# Fitting a nanobody to a GNAT family N-acetyltransferase

This site on a GNAT family N-acetyltransferase mixes an acidic loop, a methionine-bearing helix and strands that carry arginines. A binder has to cover nonpolar surface while leaving nearby charges either solvated or paired. All structures and binding effects described here are computed, and none are measured.

Target sequence: MNEHWQTSDWDLMDGETLLGRLTGYDVDQPRFLLRFAPTPAWEPIRPLFDAFAALRGPDPEGTAMMRVLRPIRDLGLTLVPAGGGTPLTEYILTIDGDEARLRY

Starting nanobody: QVQLVESGGGMVQPGGSLRLSCAASGFSISLFDVSWVRRAPGKGPEWVSTISPFGGTTDYADSVKGRFTISRDNAKNTLYLQMNSLKPEDTALYYCAKIDFFFFNEVNYWGQGTQVTVSS

Predicted starting complex, target first:
């Protein structure tokens, strides 16, 4: 039963700069599925997320995942809820083209 | 190497409570969704509950909603299941499980389990 998932619309921010908008459309347990609409500010950052999206398993200790996540986390990007609320600073987000998947 | 060790099981009367723990080593639970799964005598595995890497979402099987609470302490690398209002049908071997990030809905490791027995 999926009654616990919520519509999730987020702004992906680098400080005050909008990198793109995430619009939730489904839950594919256990992941939130979103469409990603980038701004031009996204392009310098996209390669880091492309590297994460390209990872393949198995990675039971999470070593390969942490290697690609660390540069992303060092950017300090935040997810700001479109409807208001506390921005997320701890989350796991993949973006591959216009498709995104989120855990937090 | 990846290891998950469940504890906190035991015998309890109907209506009682137990708190299960799952200590992880060899990986950080903050990278993964983690779950509780149980296996009752003579039955296959049943998913109980899942919690996201930072606790932003939780989900429960209908049979345990309102009675069980999943939680995590990423600093201690430990997953918990608080079980209240226990019923005989909750009798099972309870496992914690690590969900594979790359292959959706696949458990890629679990522990030996901890036994919960609910009987008069």
């Amino acid at each position: 039963m999926n009654e616990h998932w919520q519509t999730s619309d987020w702004d992906l921010m680098d400080g005050e700069t909008l990198l793109g908008r995430l619009t939730g459309y489904d839950v594919d347990q256990p992941r939130f599925l979103l469409r990603f609409a980038p701004t031009p500010a996204w392009e310098p950052i996209r390669p880091l997320f492309d590297a994460f999206a390209a990872l393949r398993g198995p990675d039971p200790e999470g070593t390969a995942m942490m290697r690609v996540l660390r540069p992303i986390r060092d950017l300090g990007l935040t997810l700001v809820p479109a409807g208001g609320g506390t921005p997320l600073t701890e989350y796991i987000l993949t973006i591959d083209g216009d498709e995104a998947r989120l855990r937090y | 190497q990846v290891q998950l060790v469940e504890s906190g099981g035991g015998m309890v009367q109907p209506g009682g409570s137990l708190r299960l723990s799952c200590a992880a080593s060899g990986f950080s639970i903050s990278l993964f969704d983690v779950s509780w799964v149980r296996r009752a005598p003579g039955k296959g595995p049943e998913w109980v509950s899942t919690i996201s890497p930072f606790g932003g979402t939780t989900d429960y099987a209908d049979s345990v909603k309102g009675r069980f609470t999943i939680s995590r302490d990423n600093a201690k690398n430990t997953l918990y299941l608080q079980m209240n209002s226990l019923k005989p049908e909750d009798t099972a071997l309870y496992y914690c499980a690590k969900i594979d990030f790359f292959f959706f809905n696949e458990v890629n490791y679990w522990g030996q389990g901890t036994q919960v027995t609910v009987s008069s």

Numbering runs sequentially along each chain, not by an antibody scheme. Each variant carries substitutions in the nanobody and is compared with the baseline, the best design so far.

## Across the three CDR loops

Q: Binder Gly26, in CDR1, grazes target Glu61. Is Gly26Ala predicted to hurt binding?

A: No, it is essentially neutral, and the baseline stays. Alanine makes the same marginal contact, so its methyl group seems to add little.

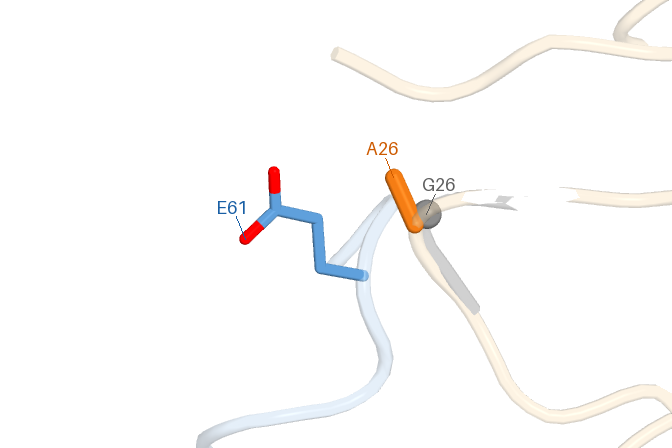
Gly26Ala beside target Glu61, with the old side chain in gray, the new one in orange and target residues in blue. The close-ups each come from a single predicted structure, whose polar contacts are dashed; the text goes by what most predictions agree on, which may be fewer bonds.

Q: Binder Pro53, in CDR2, rests against target Ile92 and Arg103. Is the prediction for Pro53Leu better, worse or a tie?

A: Worse, so proline stays. The variant cannot be placed reliably on the target. Proline's compact ring may shape the loop in a way leucine cannot.

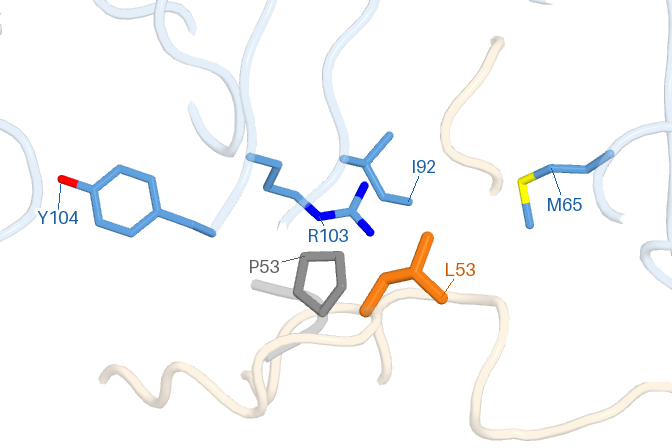
Pro53Leu with target Met65, Ile92, Arg103 and Tyr104.

Q: Binder Phe104, in CDR3, lies against target Arg31. True or false: Phe104Pro boosts predicted affinity.

A: True, and this variant becomes the baseline. Proline has no lasting target contact, but binder Phe101 gains target Pro30, and binder Glu106 meets target Pro58 and hydrogen-bonds to the Asp59 backbone. Binder Phe102 loses target Leu55. Proline probably reshapes CDR3 to its neighbors' advantage.

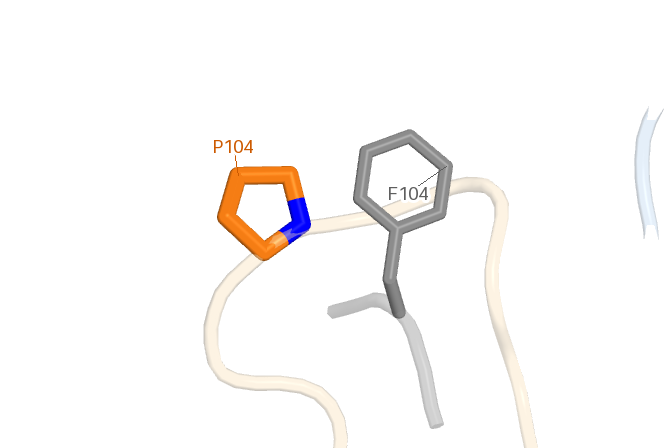
Phe104Pro, with the old binder laid onto the new pose.

Q: Binder Asp33, in CDR1, forms a salt bridge with target Arg103. Is Asp33Phe a predicted improvement?

A: No, it is a large step backward, and aspartate stays. No dependable binding pose emerges, plausibly because a bulky, uncharged ring cannot replace the arginine's charge partner.

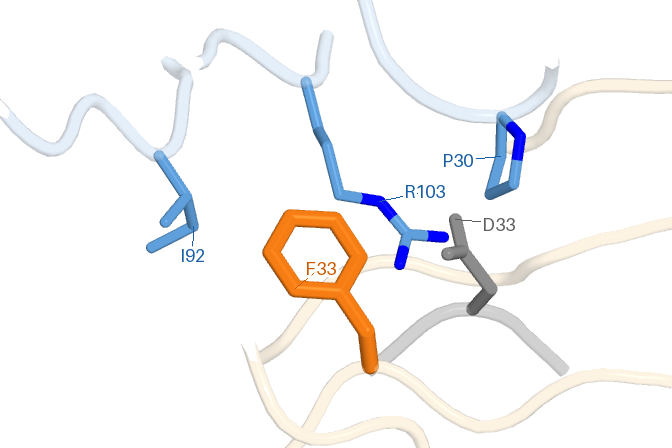
Asp33Phe with target Pro30, Ile92 and Arg103.

Q: Binder Leu31, in CDR1, sits on target helix residues Gly62, Met65 and Met66. Binder Phe101, in CDR3, touches target Pro30 and has a backbone hydrogen bond to Arg31. What does Leu31Gln/Phe101Leu do to predicted binding?

A: It impairs it severely, and the pair is dropped. The arrangement of the complex becomes uncertain. A polar amide may suit the methionines poorly, or the lost ring may matter, but this variant cannot separate the two.

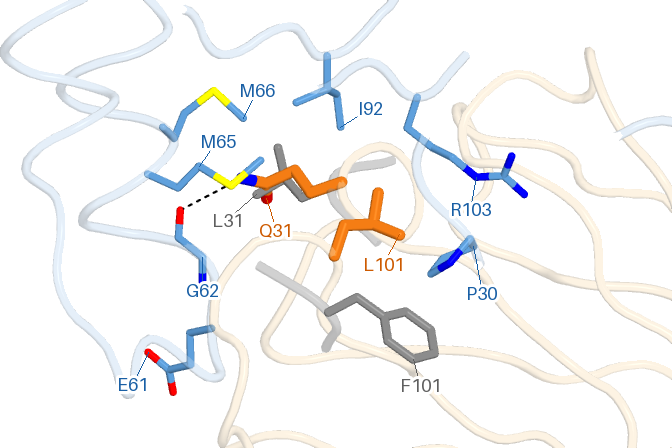
Leu31Gln/Phe101Leu with target Pro30, Gly62, Met65 and Met66.

Q: Binder Thr57, in CDR2, brushes target Phe32, Arg103 and Tyr104, while binder Phe102, in CDR3, contacts target Met65 and Ile92. Is Thr57Ile/Phe102Ile expected to hurt binding?

A: No, it is about neutral, and the baseline stands. Binder Ile57 settles on target Phe32, binder Ile102 on target Phe52 and Met65, and binder Phe54 gains target Ile92. One set of nonpolar contacts appears to replace another of similar value.

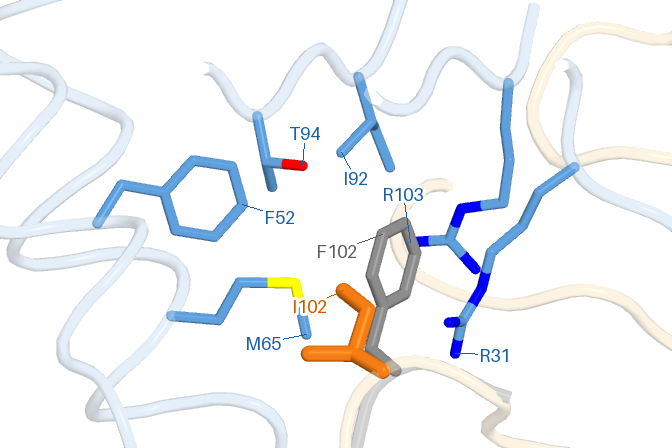
Phe102Ile with target Phe52, Met65, Ile92 and Thr94.

Q: Asp33Trp replaces the binder's salt-bridge partner for target Arg103. Is it predicted to be better, worse or a tie?

A: Far worse, so it is set aside. The binder has no convincing placement. Like phenylalanine, tryptophan removes the charge and adds bulk, and either could be responsible.

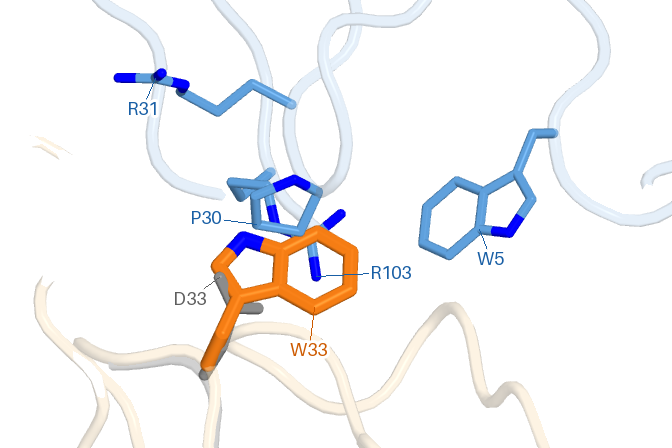
Asp33Trp laid onto the earlier design's pose, with target Trp5, Pro30, Arg31 and Arg103.

## CDR3 and its surroundings

Q: Binder Gly26 skims target Glu61, and binder Asp100, in CDR3, has no persistent target contact. True or false: Gly26Ala/Asp100Asn raises predicted affinity.

A: True, and both substitutions enter the baseline. Ala26 still skims target Glu61, while Asn100 lightly touches target Asp59 and Met65. Binder Phe54 gains target Ile92, binder Phe102 gains target Arg101, and binder Glu106 loses target Pro60. Since Gly26Ala alone ties on the starting design, Asp100Asn is the likelier contributor, perhaps by easing repulsion from the acidic loop.

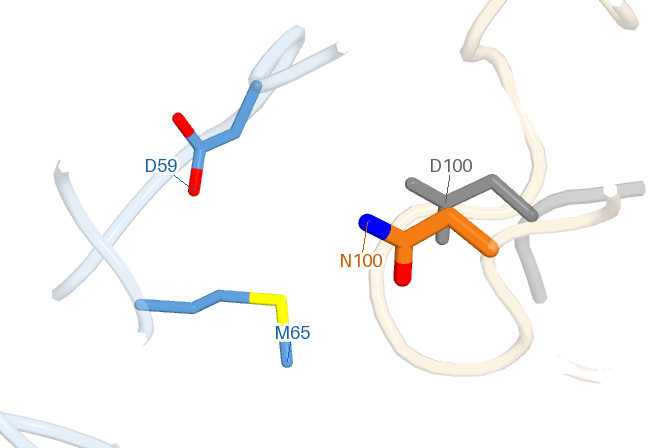
Asp100Asn with target Asp59 and Met65.

Q: Binder Asn108, in CDR3, makes no regular contact with the target. Is Asn108Ala predicted to improve on the baseline?

A: Yes, and it is carried forward. Alanine does not engage the target either. Binder Thr57 gains target Phe32 and binder Leu31 loses target Met65, shifts that do not readily explain the result.

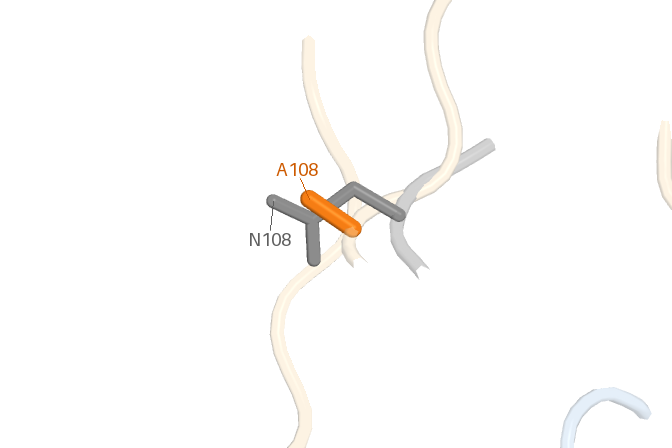
Asn108Ala in close-up.

Q: Binder Phe101 now lies against target Phe32, Arg101 and Arg103. Briefly, how does Phe101Asp affect modelled binding?

A: It impairs it greatly, so phenylalanine stays. Aspartate forms a salt bridge with target Arg103 and contacts Arg31, including a backbone hydrogen bond. Binder Asp33 gains target Pro30, and binder Phe102 trades target Arg101 for Met65. The new ion pair probably cannot repay the lost aromatic packing and the cost of stripping water from a carboxylate.

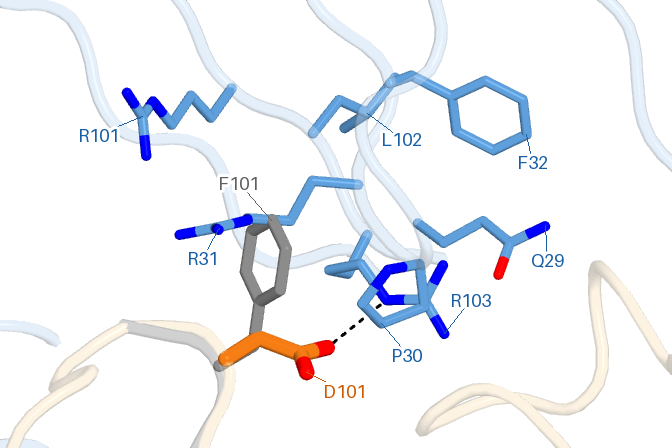
Phe101Asp with target Arg31, Phe32, Arg101 and Arg103.

## The helix and the acidic loop

Q: Binder Leu31 covers target Gly62 and Met66. Does Leu31Asn hurt predicted binding?

A: Yes, badly, and leucine is retained. No well-defined complex results. This substitution isolates position 31 and suggests that the helix surface needs a nonpolar partner, consistent with the glutamine-containing variant.

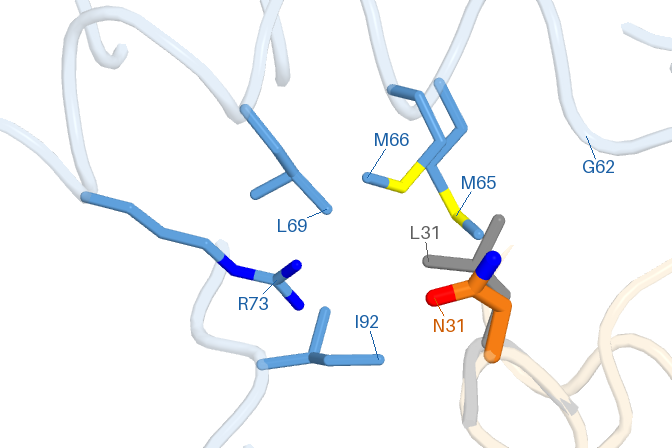
Leu31Asn with target Gly62, Met65, Met66 and Leu69.

Q: Binder Phe32, in CDR1, only brushes the target loop from Asp59 to Gly62. Is Phe32Leu computed to be better, worse or a tie?

A: Much worse, and the baseline holds. The binding pose is unresolved. Such light contacts do not explain so large a loss, though the ring might brace the binder's own loops.

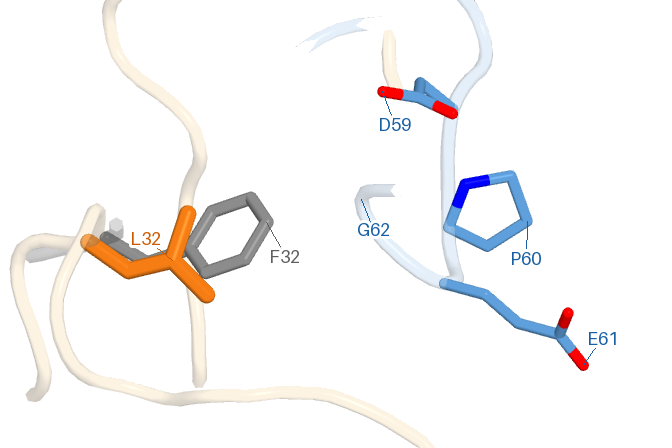
Binder Phe32Leu with target Asp59, Pro60, Glu61 and Gly62.

Q: Binder Asn100 grazes target Asp59 and Met65, while binder Phe103, also in CDR3, spans target Leu55, Arg56, Gly57, Asp59 and Met65. True or false: Asn100Phe/Phe103Leu boosts predicted affinity.

A: False. Predicted affinity falls sharply, and neither is kept. Phe100 meets target Pro30, and Leu103 retains only target Leu55. Binder Pro104 gains target Arg56 and a backbone hydrogen bond with Gly57, but binder Glu106 approaches the like charge of target Asp59. Binder Thr57, Lys98 and Phe101 lose target Phe32, Pro60 and Arg101, respectively. Reduced packing and repulsion may both contribute, and neither substitution can be singled out.

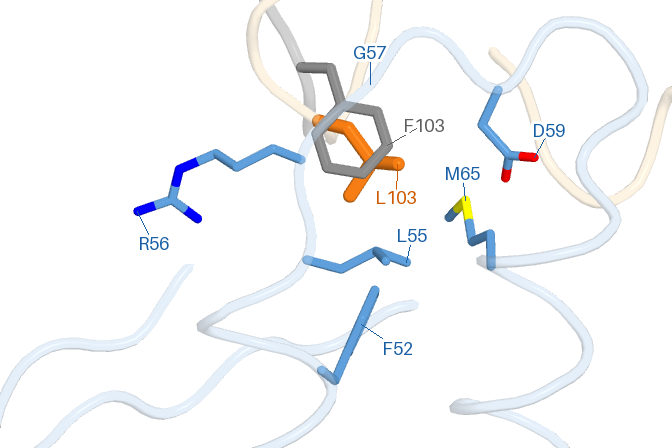
Phe103Leu with target Leu55, Arg56, Gly57, Asp59 and Met65.

## The CDR2 and CDR1 surfaces

Q: Binder Gly56, in CDR2, shares a backbone hydrogen bond with target Tyr104. Is Gly56Trp an expected improvement?

A: No, it is roughly equal, and glycine stays. Tryptophan keeps that bond and lies against target His4, Trp5 and Tyr104, while binder Phe32 gains target Gly62. Extra contact near the target's chain ends may be too loose to help.

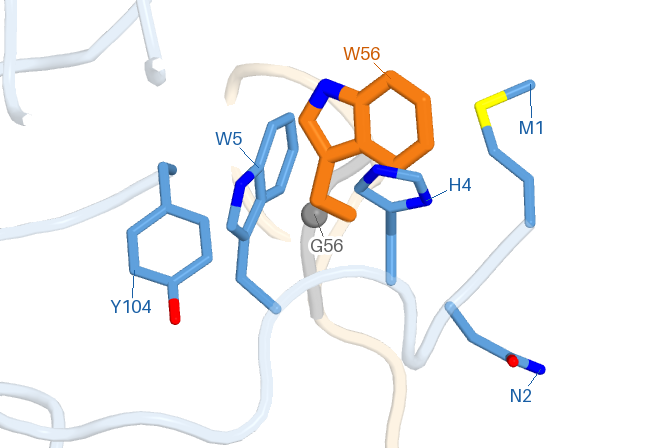
Gly56Trp with target His4, Trp5 and Tyr104.

Q: Binder Ile29, in CDR1, has no sustained target contact. What does Ile29Phe do to predicted binding?

A: It improves it and joins the baseline. Phenylalanine also lacks a stable target contact, but binder Ser28 gains a backbone hydrogen bond with target Glu61, and binder Leu31 gains target Met65 and Ile92. Binder Thr57, Phe101 and Phe102 lose target Phe32, Arg101 and Phe52, respectively. The larger side chain may reposition CDR1 from within.

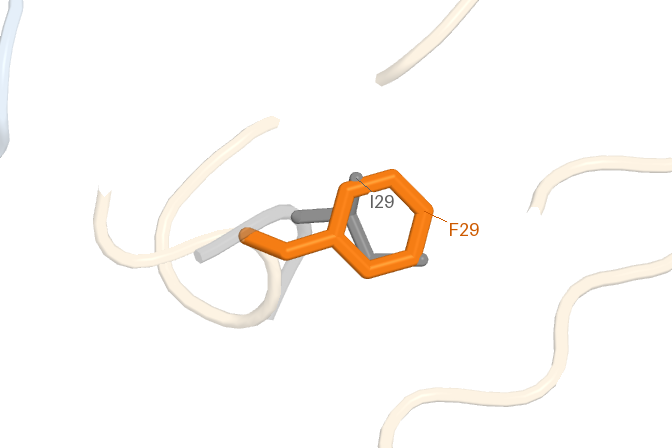
Ile29Phe in close-up.

Q: Binder Ala26 just reaches target Glu61, and binder Leu31 nestles against target Gly62, Met65, Met66 and Ile92. Is Ala26Gly/Leu31Asp predicted to hurt binding?

A: Yes, severely, and the pair is not adopted. No trustworthy pose is found. Given the earlier tie between glycine and alanine at position 26, the likelier cause is a charge placed against the nonpolar patch.

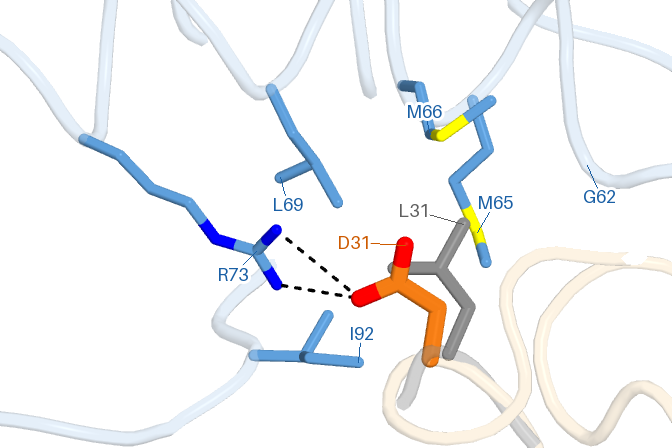
Leu31Asp with target Gly62, Met65, Met66 and Ile92.

## The whole interface

The best design, Gly26Ala/Ile29Phe/Asp100Asn/Phe104Pro/Asn108Ala, is predicted to bind far better than the start, with a confidently modelled interface.

Final sequence: QVQLVESGGGMVQPGGSLRLSCAASAFSFSLFDVSWVRRAPGKGPEWVSTISPFGGTTDYADSVKGRFTISRDNAKNTLYLQMNSLKPEDTALYYCAKINFFFPNEVAYWGQGTQVTVSS

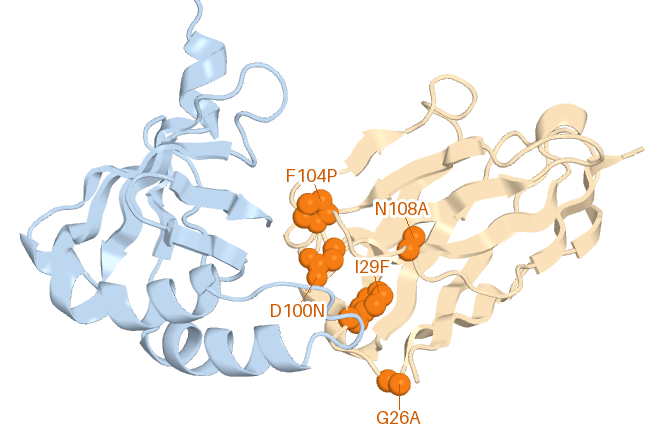
The final complex, with the target in pale blue, the binder in pale orange and side chains that differ from the start as orange spheres.

The predictions favor a binder with nonpolar Leu31 on the target's methionines, acidic Asp33 paired with target Arg103, and compact Pro53 against target Ile92. They also favor aromatic rings at binder positions 32 and 101, and possibly at 103 along the target loop. Binder position 102 appears to tolerate isoleucine, at least alongside Thr57Ile. Backbone hydrogen bonds tie CDR2 to target Tyr104 and CDR1 to target Glu61.

Around these contacts, the predictions favor binder Phe29, Pro104 and Ala108, which seem to act indirectly, and probably neutral Asn100 near the acidic loop. They argue against polar residues at binder position 31, bulky aromatics at 33, and trading the ring at 101 for an acid, even one that makes a salt bridge.